Q: What is the target, and where does the antibody sit on it?

A: It is a SnoaL-like protein. The site spans strands, nearby helices and a loop, mixing charged side chains with hydrophobic patches.

Q: Here is the target sequence: MSTARTVTLEELTRALRDAWDADTCAPEDRPAWSPQNPARGQCITTVLVVHDFLGGELVRGEVHVGGQQVDYHWWNRLADGTEIDLTREQFGADELVTGRQMVERPTGPHRVEREYERLSTRVLDRLDAADDPKTR

And here is the starting antibody Fv: VH: EVQLLESGGGLVQPGGSLRLTCATSGFTFSSFSMSWVRQAPGKGLEWVSSYSNTDDDIYYADSVKGRFTISRDNSKSTLSLHMNSLRAEDSALYFCAKSGGDKGKRGTIVSWGQGTLVTVSS VL: DIQMTQSPSTLSASVGDRVTITCRASQSIMFYLAWYQQKPGKAPKLLIYTDTKLESGVPSRFSGSGSGTEFTLTISSLQPDDFATYYCQHDNGEQSTFGQGTKVEIK

Backbone model:
């Protein structure tokens, strides 16, 4: 099944959430990942997979703790202006996301290439399994 | 105090070999990505190779791939660069470099050595 | 490969001047950009990381800005200690690329 088939946001969200694991998050976030917070460290890989299916733009904000920026956060903006932040739940009450900048997706290799490819493969496999008449 | 001390530079003929060594102290060596960055006389900085502490991945600049080998010995807290088939354009001051380990500083060099000079001349 | 192009290559300025150095990427950068200062005969020193964040111990007259393809290092009021060469750097997780450098000289 190719990424060109029609996939609803609901189907994509379910496949992503089921696919998140320690090996699909940014490498520096792997120690902080747990089954109790499966979205932790997933924002970069997730926005790339969402972009594959739904297009649009990548959006970057800042993560602040105690008034100091500690990280960036990534989400998607679709062509119709709708914003999708599937990994916002990763943050605790003390982590404040502010600001926004539109960022064009790079065309070459990137820091999370391996993790993105794992996530993409798992999402495609789950979407294919959901379409299999034997599993409906 | 973080210390990075390069050694092993010198004068070598084209086609020759050298081994550079970076002795480190003042940090938990195995916890950080390490790199070599070079600077030809009067020129800018050029990244040469990195040894990531995550998954032990190794990367090289295209200009040195196949000729240079980076290695690390965590038990001795040393980084090495084995340089073969040296060319005149490899002549440079070679810096040992330590990345930041925290979020936001991966891929960013937070500490540099003083460098060791490699001269490739016939 | 992403190429990083700095401008100007050389800049003459006086103490007290506002100095701006530009680094342009050949394609959009999703991840971190850093700025370094290097004085003759010395190793480089980190100034700015993660595009805009000031490294500990770096004077507040230094600031970074930008995103995507264009990034700027600004020195708000040039001091005698600031005459040096400045480099931007991008790391994409596999390859690292430096700009060619900008030399800031006394006018």
């Amino acid at each position: 099944m190719s990424t060109a088939r029609t996939v609803t946001l609901e189907e994509l969200t379910r496949a992503l959430r089921d696919a998140w694991d320690a090996d699909t998050c940014a490498p520096e976030d792997r120690p902080a990942w747990s089954p109790q917070n499966p979205a932790r460290g997933q924002c970069i890989t997730t926005v790339l997979v969402v972009h594959d299916f739904l297009g649009g733009e990548l959006v970057r904000g800042e993560v602040h703790v105690g008034g100091q920026q500690v990280d960036y956060h990534w989400w998607n903006r679709l062509a119709d202006g709708t914003e999708i932040d599937l990994t916002r739940e990763q943050f605790g009450a003390d982590e404040l996301v502010t600001g926004r900048q539109m960022v064009e997706r790079p065309t070459g290799p990137h820091r999370v290439e391996r993790e993105y490819e794992r996530l993409s493969t798992r999402v495609l496999d789950r979407l294919d399994a959901a379409d299999d008449p034997k599993t409906r | 105090e973080v210390q990075l001390l390069e050694s092993g530079g010198g004068l070598v003929q084209p086609g020759g070999s050298l081994r550079l060594t970076c002795a480190t102290s003042g940090f938990t060596f195995s916890s950080f990505s390490m790199s070599w960055v070079r600077q030809a006389p009067g020129k800018g900085l050029e990244w040469v190779s990195s040894y990531s502490n995550t998954d032990d991945d190794i990367y090289y600049a295209d200009s040195v791939k196949g000729r240079f080998t980076i290695s690390r010995d965590n038990s001795k807290s040393t980084l090495s660069l084995h340089m073969n088939s040296l060319r005149a354009e490899d002549s440079a001051l070679y810096f040992c470099a330590k990345s930041g380990g925290d979020k936001g500083k991966r891929g960013t060099i937070v500490s540099w050595g003083q460098g060791t000079l490699v001269t490739v001349s016939s | 490969d992403i190429q990083m192009t700095q401008s100007p290559s050389t800049l003459s300025a006086s103490v007290g001047d506002r100095v701006t150095i530009t680094c342009r990427a050949s394609q959009s950068i999703m991840f971190y950009l850093a700025w370094y200062q290097q004085k003759p005969g010395k190793a480089p020193k980190l100034l700015i990381y993660t595009d805009t964040k000031l490294e500990s111990g770096v004077p507040s007259r230094f600031s970074g800005s930008g995103s995507g393809t264009e990034f700027t290092l600004t020195i708000s009021s040039l001091q005698p200690d600031d005459f040096a060469t400045y480099y931007c750097q991008h790391d994409n997780g596999e390859q690292s690329t430096f700009g060619q450098g900008t030399k800031v000289e006394i006018k």

How do they meet?

A: All structures and binding outcomes here are computed, with none checked by experiment. H: and L: mark the heavy and light chains, unprefixed residues are the target's, and numbering is sequential along each chain.

H:Asp55 forms a salt bridge with Arg30, H:Asp57 with Arg114, and H:Lys103 with Asp29 and Asp71. L:Met30 lies among Leu48, Leu58, Trp74 and Pro106, while L:Phe31 rests against Ile44, His110 and Arg111.

Q: Is the H:G104L mutant worse at binding than the starting design?

A: No, it's predicted to be better, and it becomes the current lead. This CDR-H3 glycine makes no lasting contact, whereas leucine lies along Gln69, Val70, Asp71 and Tyr72. Covering that strand with a nonpolar side chain probably explains the gain, though some light-chain contacts also shift.

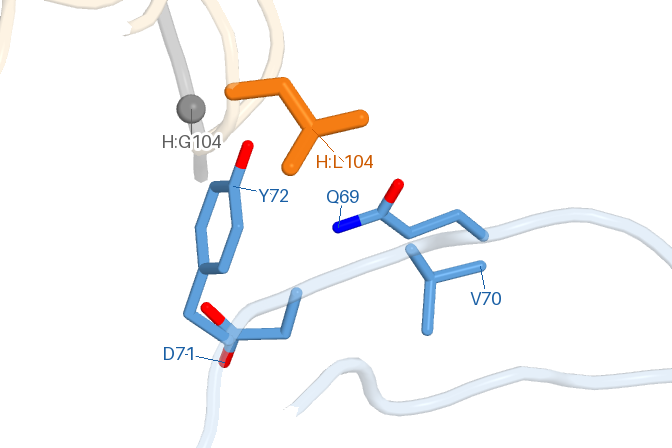
H:G104L is shown with the old residue in gray, the new one in orange, and target residues Gln69, Val70, Asp71 and Tyr72 in blue. Here and below, any dashes link polar atoms that lie close in one sampled model; the text follows the consensus of the predictions, so the two can differ.

Q: Would L:K53N bind more weakly than the current lead, or more strongly?

A: Probably neither; the predictions are roughly equal, so lysine stays. In CDR-L2, it makes a salt bridge with Glu62 and a hydrogen bond to Gln69, while asparagine only grazes Gln69 and Tyr72. Those bonds may barely repay the cost of shedding water.

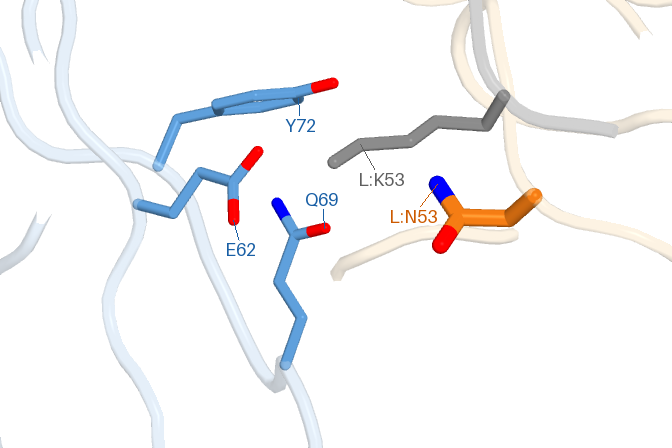
L:K53N is shown with Glu62, Gln69 and Tyr72.

Q: If L:D51E/L:N92D were the only difference from the current lead, would binding remain the same?

A: No, it is predicted to increase, and both edits carry forward. L:Glu51 keeps the salt bridge to Arg60, and L:Asp92 in CDR-L3 keeps the backbone hydrogen bond with Arg111. The backbone of L:Met30 gains a hydrogen bond to Arg60. Glutamate's longer reach or the added negative charge near Arg111 may help, but neither edit is isolated.

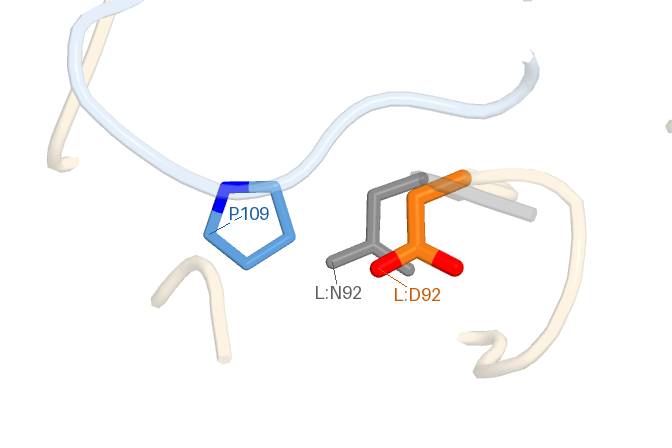
L:N92D is shown with Pro109.

Q: Is H:D102P/L:M30F worse at binding than the current lead?

A: Yes, it's predicted to be worse, and is set aside. H:Asp102 has no stable contact, and proline merely brushes Glu28. L:Phe30 keeps methionine's hydrophobic neighbors and adds Ile44 and His110, but the hydrogen bond to Arg60 goes, as does that from L:Ser28 to Glu104. Proline might restrict CDR-H3 unfavorably, though the contacts don't settle the cause.

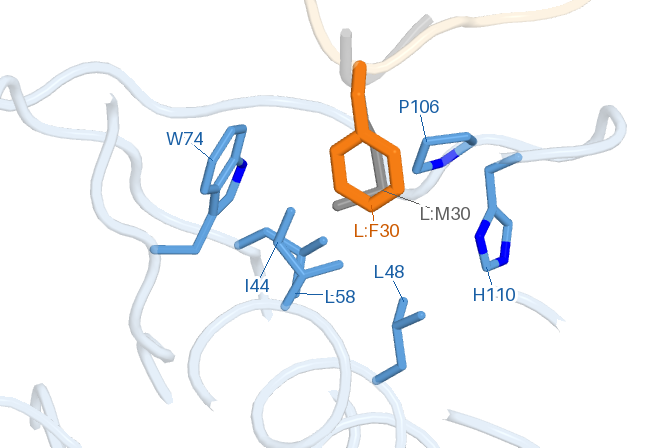
L:M30F is shown with Ile44, Leu48, Leu58, Trp74, Pro106 and His110.

Q: Would L:K53N weaken or strengthen the current lead as it now stands?

A: Probably neither; modeled binding is again about equal, and the lead is unchanged. Asparagine gives up the bonds to Glu62 and Gln69 and scarcely reaches the latter, again suggesting that they add little.

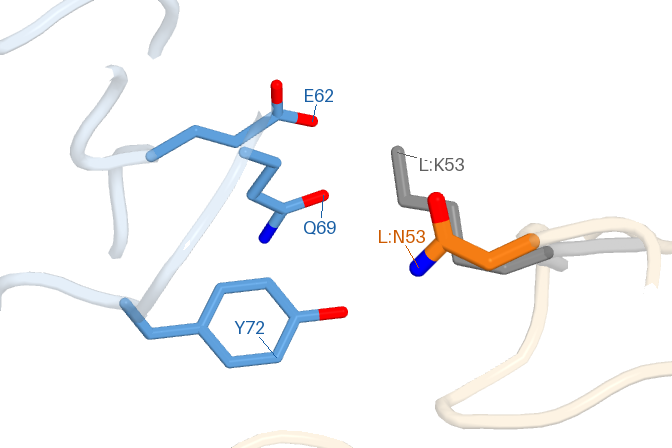
L:K53N appears beside Glu62, Gln69 and Tyr72.

Q: With H:L104V/L:I29R/L:G93A as the only difference, would binding stay the same?

A: No, it is predicted to fall sharply, so the lead stays. Valine meets the same strand residues as leucine. L:Arg29 trades a faint contact with Val103 for a hydrogen bond to the Pro109 backbone, and L:Ala93 leans more fully on Arg111. However, CDR-L1 loses its bonds to Glu104 and Arg60 and its contact with Ile44. Replacing a hydrophobic isoleucine may unsettle that loop, although any of the edits could contribute.

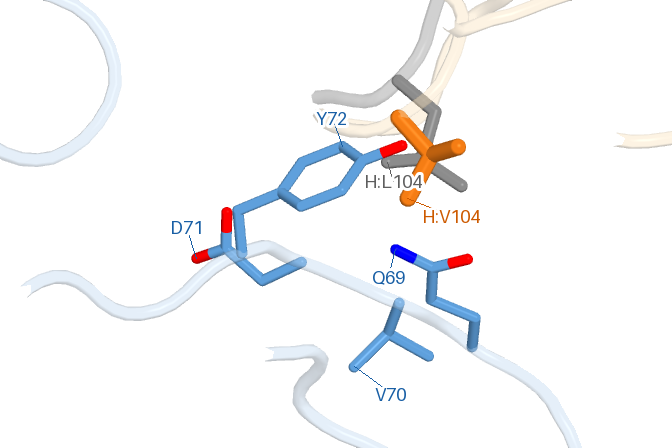
H:L104V is shown with Gln69, Val70, Asp71 and Tyr72.

Q: Is H:K103H/H:L104W a poorer binder than the current lead?

A: Yes, far poorer in the prediction, and it is dropped. It has no reliable modeled placement, so its contacts are unknown. Mostly neutral histidine would struggle to replace lysine's salt bridges to Asp29 and Asp71, and tryptophan may be too bulky for leucine's place on the strand.

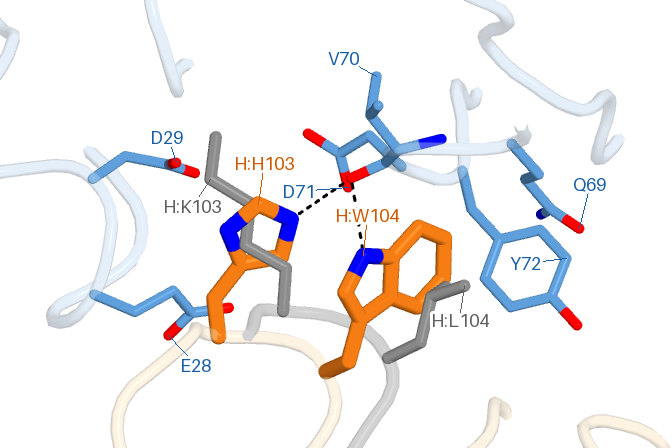
H:K103H/H:L104W is shown with Glu28, Asp29 and Gln69 through Tyr72.

Q: Would H:L104P/L:S28A/L:F31Y bind more weakly or more strongly?

A: Much more weakly, the prediction says, and none of these edits is kept. The original residues cover the strand, bond to the Glu104 backbone, and touch Ile44, Trp74 and Arg111, respectively. Proline constrains the backbone, alanine removes a hydroxyl and tyrosine adds one, but the mutant's position is too uncertain to show which matters.

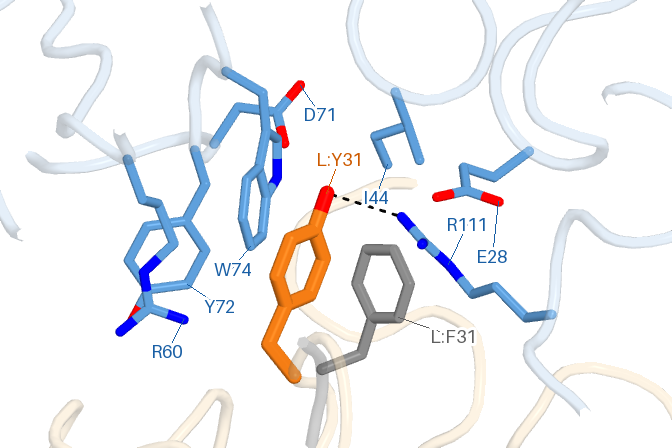
L:F31Y is shown with nearby residues including Ile44, Tyr72, Trp74 and Arg111.

Q: If only H:L104P/L:M30F/L:D92F changed, would binding hold steady?

A: No, a large decrease is predicted, and the lead stands. Proline retains only Val70 of leucine's partners, L:Phe92 loses the backbone bond with Arg111, and L:Lys53 lets go of Gln69. L:Phe30 reaches more of its hydrophobic patch but lacks the Arg60 bond. The losses plausibly outweigh the extra packing.

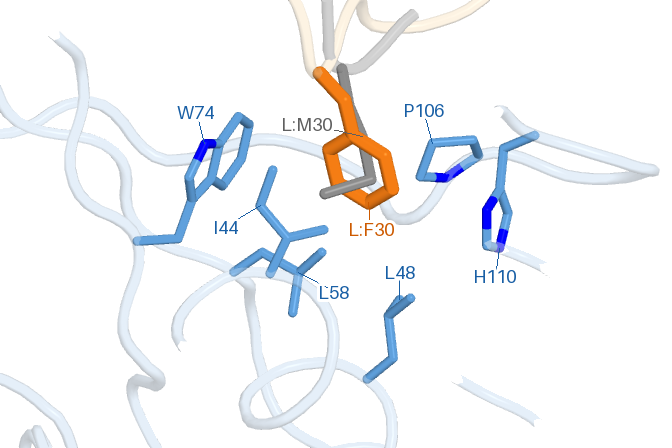
L:M30F appears among Ile44, Leu48, Leu58, Trp74, Pro106 and His110.

Q: Is L:E51D/L:K53N/L:G93Y worse than the current lead?

A: Yes, its predicted binding is worse, so it is not adopted. L:Asp51 still pairs with Arg60, L:Asn53 exchanges Glu62 and Gln69 for a hydrogen bond to Tyr72, and L:Tyr93 presses against Arg111, which glycine hardly reaches. The backbone bonds from L:Met30 to Arg60 and L:Asp92 to Arg111 disappear. Since L:K53N alone is about neutral, suspicion falls on the other edits.

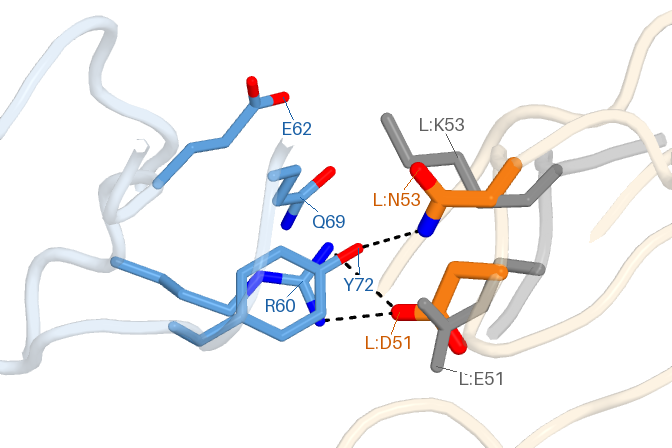
L:E51D/L:K53N is shown with Arg60, Glu62, Gln69 and Tyr72.

Q: Would H:D55G/H:Y59F/L:G93P bind more weakly or more strongly?

A: Weaker binding is expected, and the lead is retained. In CDR-H2, glycine removes the salt bridge to Arg30, and phenylalanine loses tyrosine's glancing contact with Arg114. L:Pro93 still only skims Arg111, but neighboring L:Asp92 loses its backbone bond there. H:Lys103 also approaches the like-charged Arg40. Poorer charge pairing and a constrained CDR-L3 could both contribute.

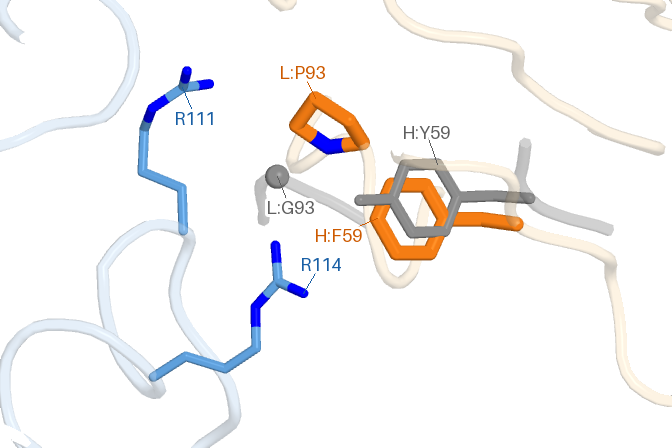
H:Y59F/L:G93P is shown with Arg111 and Arg114.

Q: If L:M30F/L:T52S/L:S96L were the only difference, would binding remain the same?

A: No, it is predicted to increase, making this the current lead. L:Phe30 gives up Leu58, keeps Trp74 and Pro106, and adds Ile44, Leu48 and His110, this time preserving the Arg60 bond. The other two positions make no persistent target contact before or after. L:Ile2 now meets Gly108 and Pro109, and L:Ser28 switches from Glu104 to Thr107, while L:Phe31 leaves Ile44. The ring seems to suit this patch, but it also appears in losing mutants, so its companions may matter indirectly.

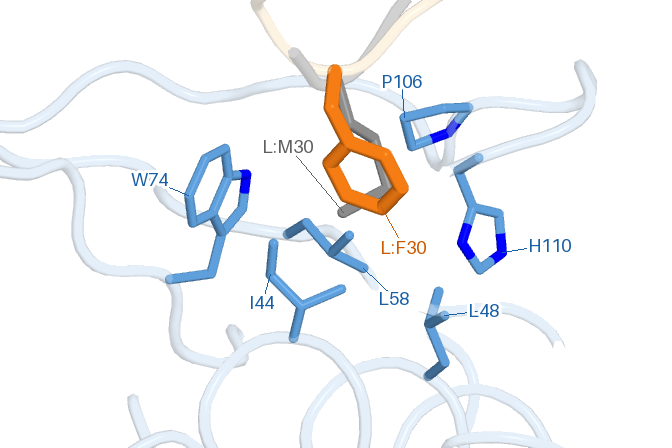
L:M30F is drawn with Ile44, Leu48, Leu58, Trp74, Pro106 and His110.

Q: Is L:F31R/L:K53R worse at binding than the current lead?

A: Yes, it's predicted to be far worse, and is discarded. In the lead, L:Phe31 sits against Tyr72 and Trp74, and L:Lys53 bonds to Glu62 and Gln69. No trustworthy arrangement emerges for the mutant. L:K53R preserves charge, so placing arginine in the aromatic patch is the likelier problem.

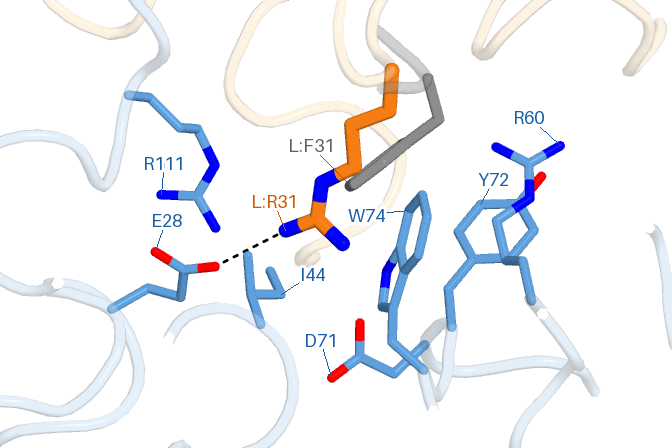
L:F31R is shown with nearby residues including Arg60, Tyr72, Trp74 and Arg111.

Q: Would H:L104I/L:F31N bind more weakly or more strongly?

A: More weakly, according to the prediction, so neither edit is kept. Isoleucine stays on the strand but misses Val70. Asparagine abandons Tyr72 and Trp74, only brushing Arg60 and Gln101, and L:Phe30 loses its Arg60 bond. Reduced nonpolar contact at either position could explain the decline.

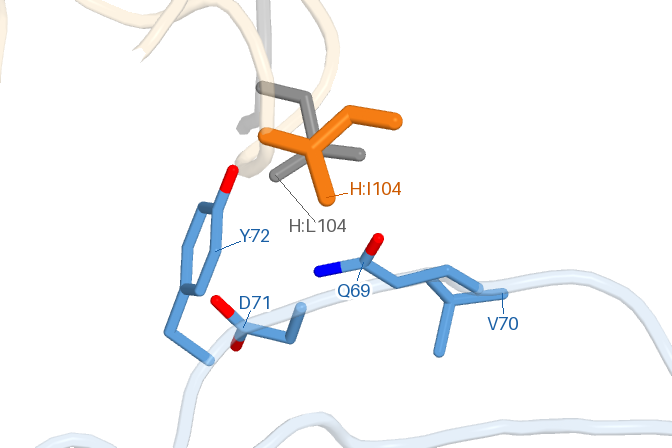
H:L104I is shown with Gln69, Val70, Asp71 and Tyr72.

Q: Which design is best overall?

A: The one carrying H:G104L/L:M30F/L:D51E/L:T52S/L:N92D/L:S96L. It is predicted to bind far better than the start, with a confidently modeled interface.

Its sequence is: VH: EVQLLESGGGLVQPGGSLRLTCATSGFTFSSFSMSWVRQAPGKGLEWVSSYSNTDDDIYYADSVKGRFTISRDNSKSTLSLHMNSLRAEDSALYFCAKSGGDKLKRGTIVSWGQGTLVTVSS VL: DIQMTQSPSTLSASVGDRVTITCRASQSIFFYLAWYQQKPGKAPKLLIYTESKLESGVPSRFSGSGSGTEFTLTISSLQPDDFATYYCQHDDGEQLTFGQGTKVEIK

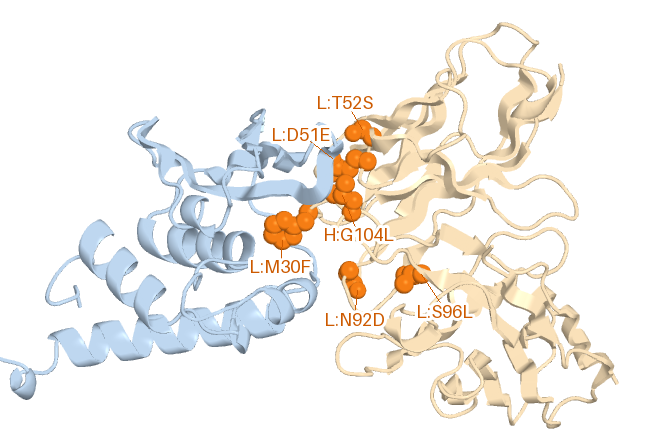
The final complex is shown with the target in pale blue, the binder in pale orange, and side chains that differ from the start as orange spheres.

Q: What does this target want from a binder?

A: The predictions favor leucine at H:104 along the Gln69 to Tyr72 strand, the only gain traced to a single edit. They also favor hydrophobic side chains around Trp74, with L:Phe30 and L:Phe31 in the best combination.

Around these, they favor complementary charges: H:Lys103 facing Asp29 and Asp71, H:Asp55 facing Arg30, L:Glu51 facing Arg60, and H:Asp57 and L:Glu94 facing Arg114. The backbone bonds from L:Phe30 to Arg60 and L:Asp92 to Arg111 look worth preserving, whereas L:Lys53 can give way to asparagine.

They disfavor mutants that replace H:Lys103, H:Leu104, L:Ile29, L:Phe31 or L:Gly93, or put proline into either CDR3, although each of those warnings comes from edits made in combination.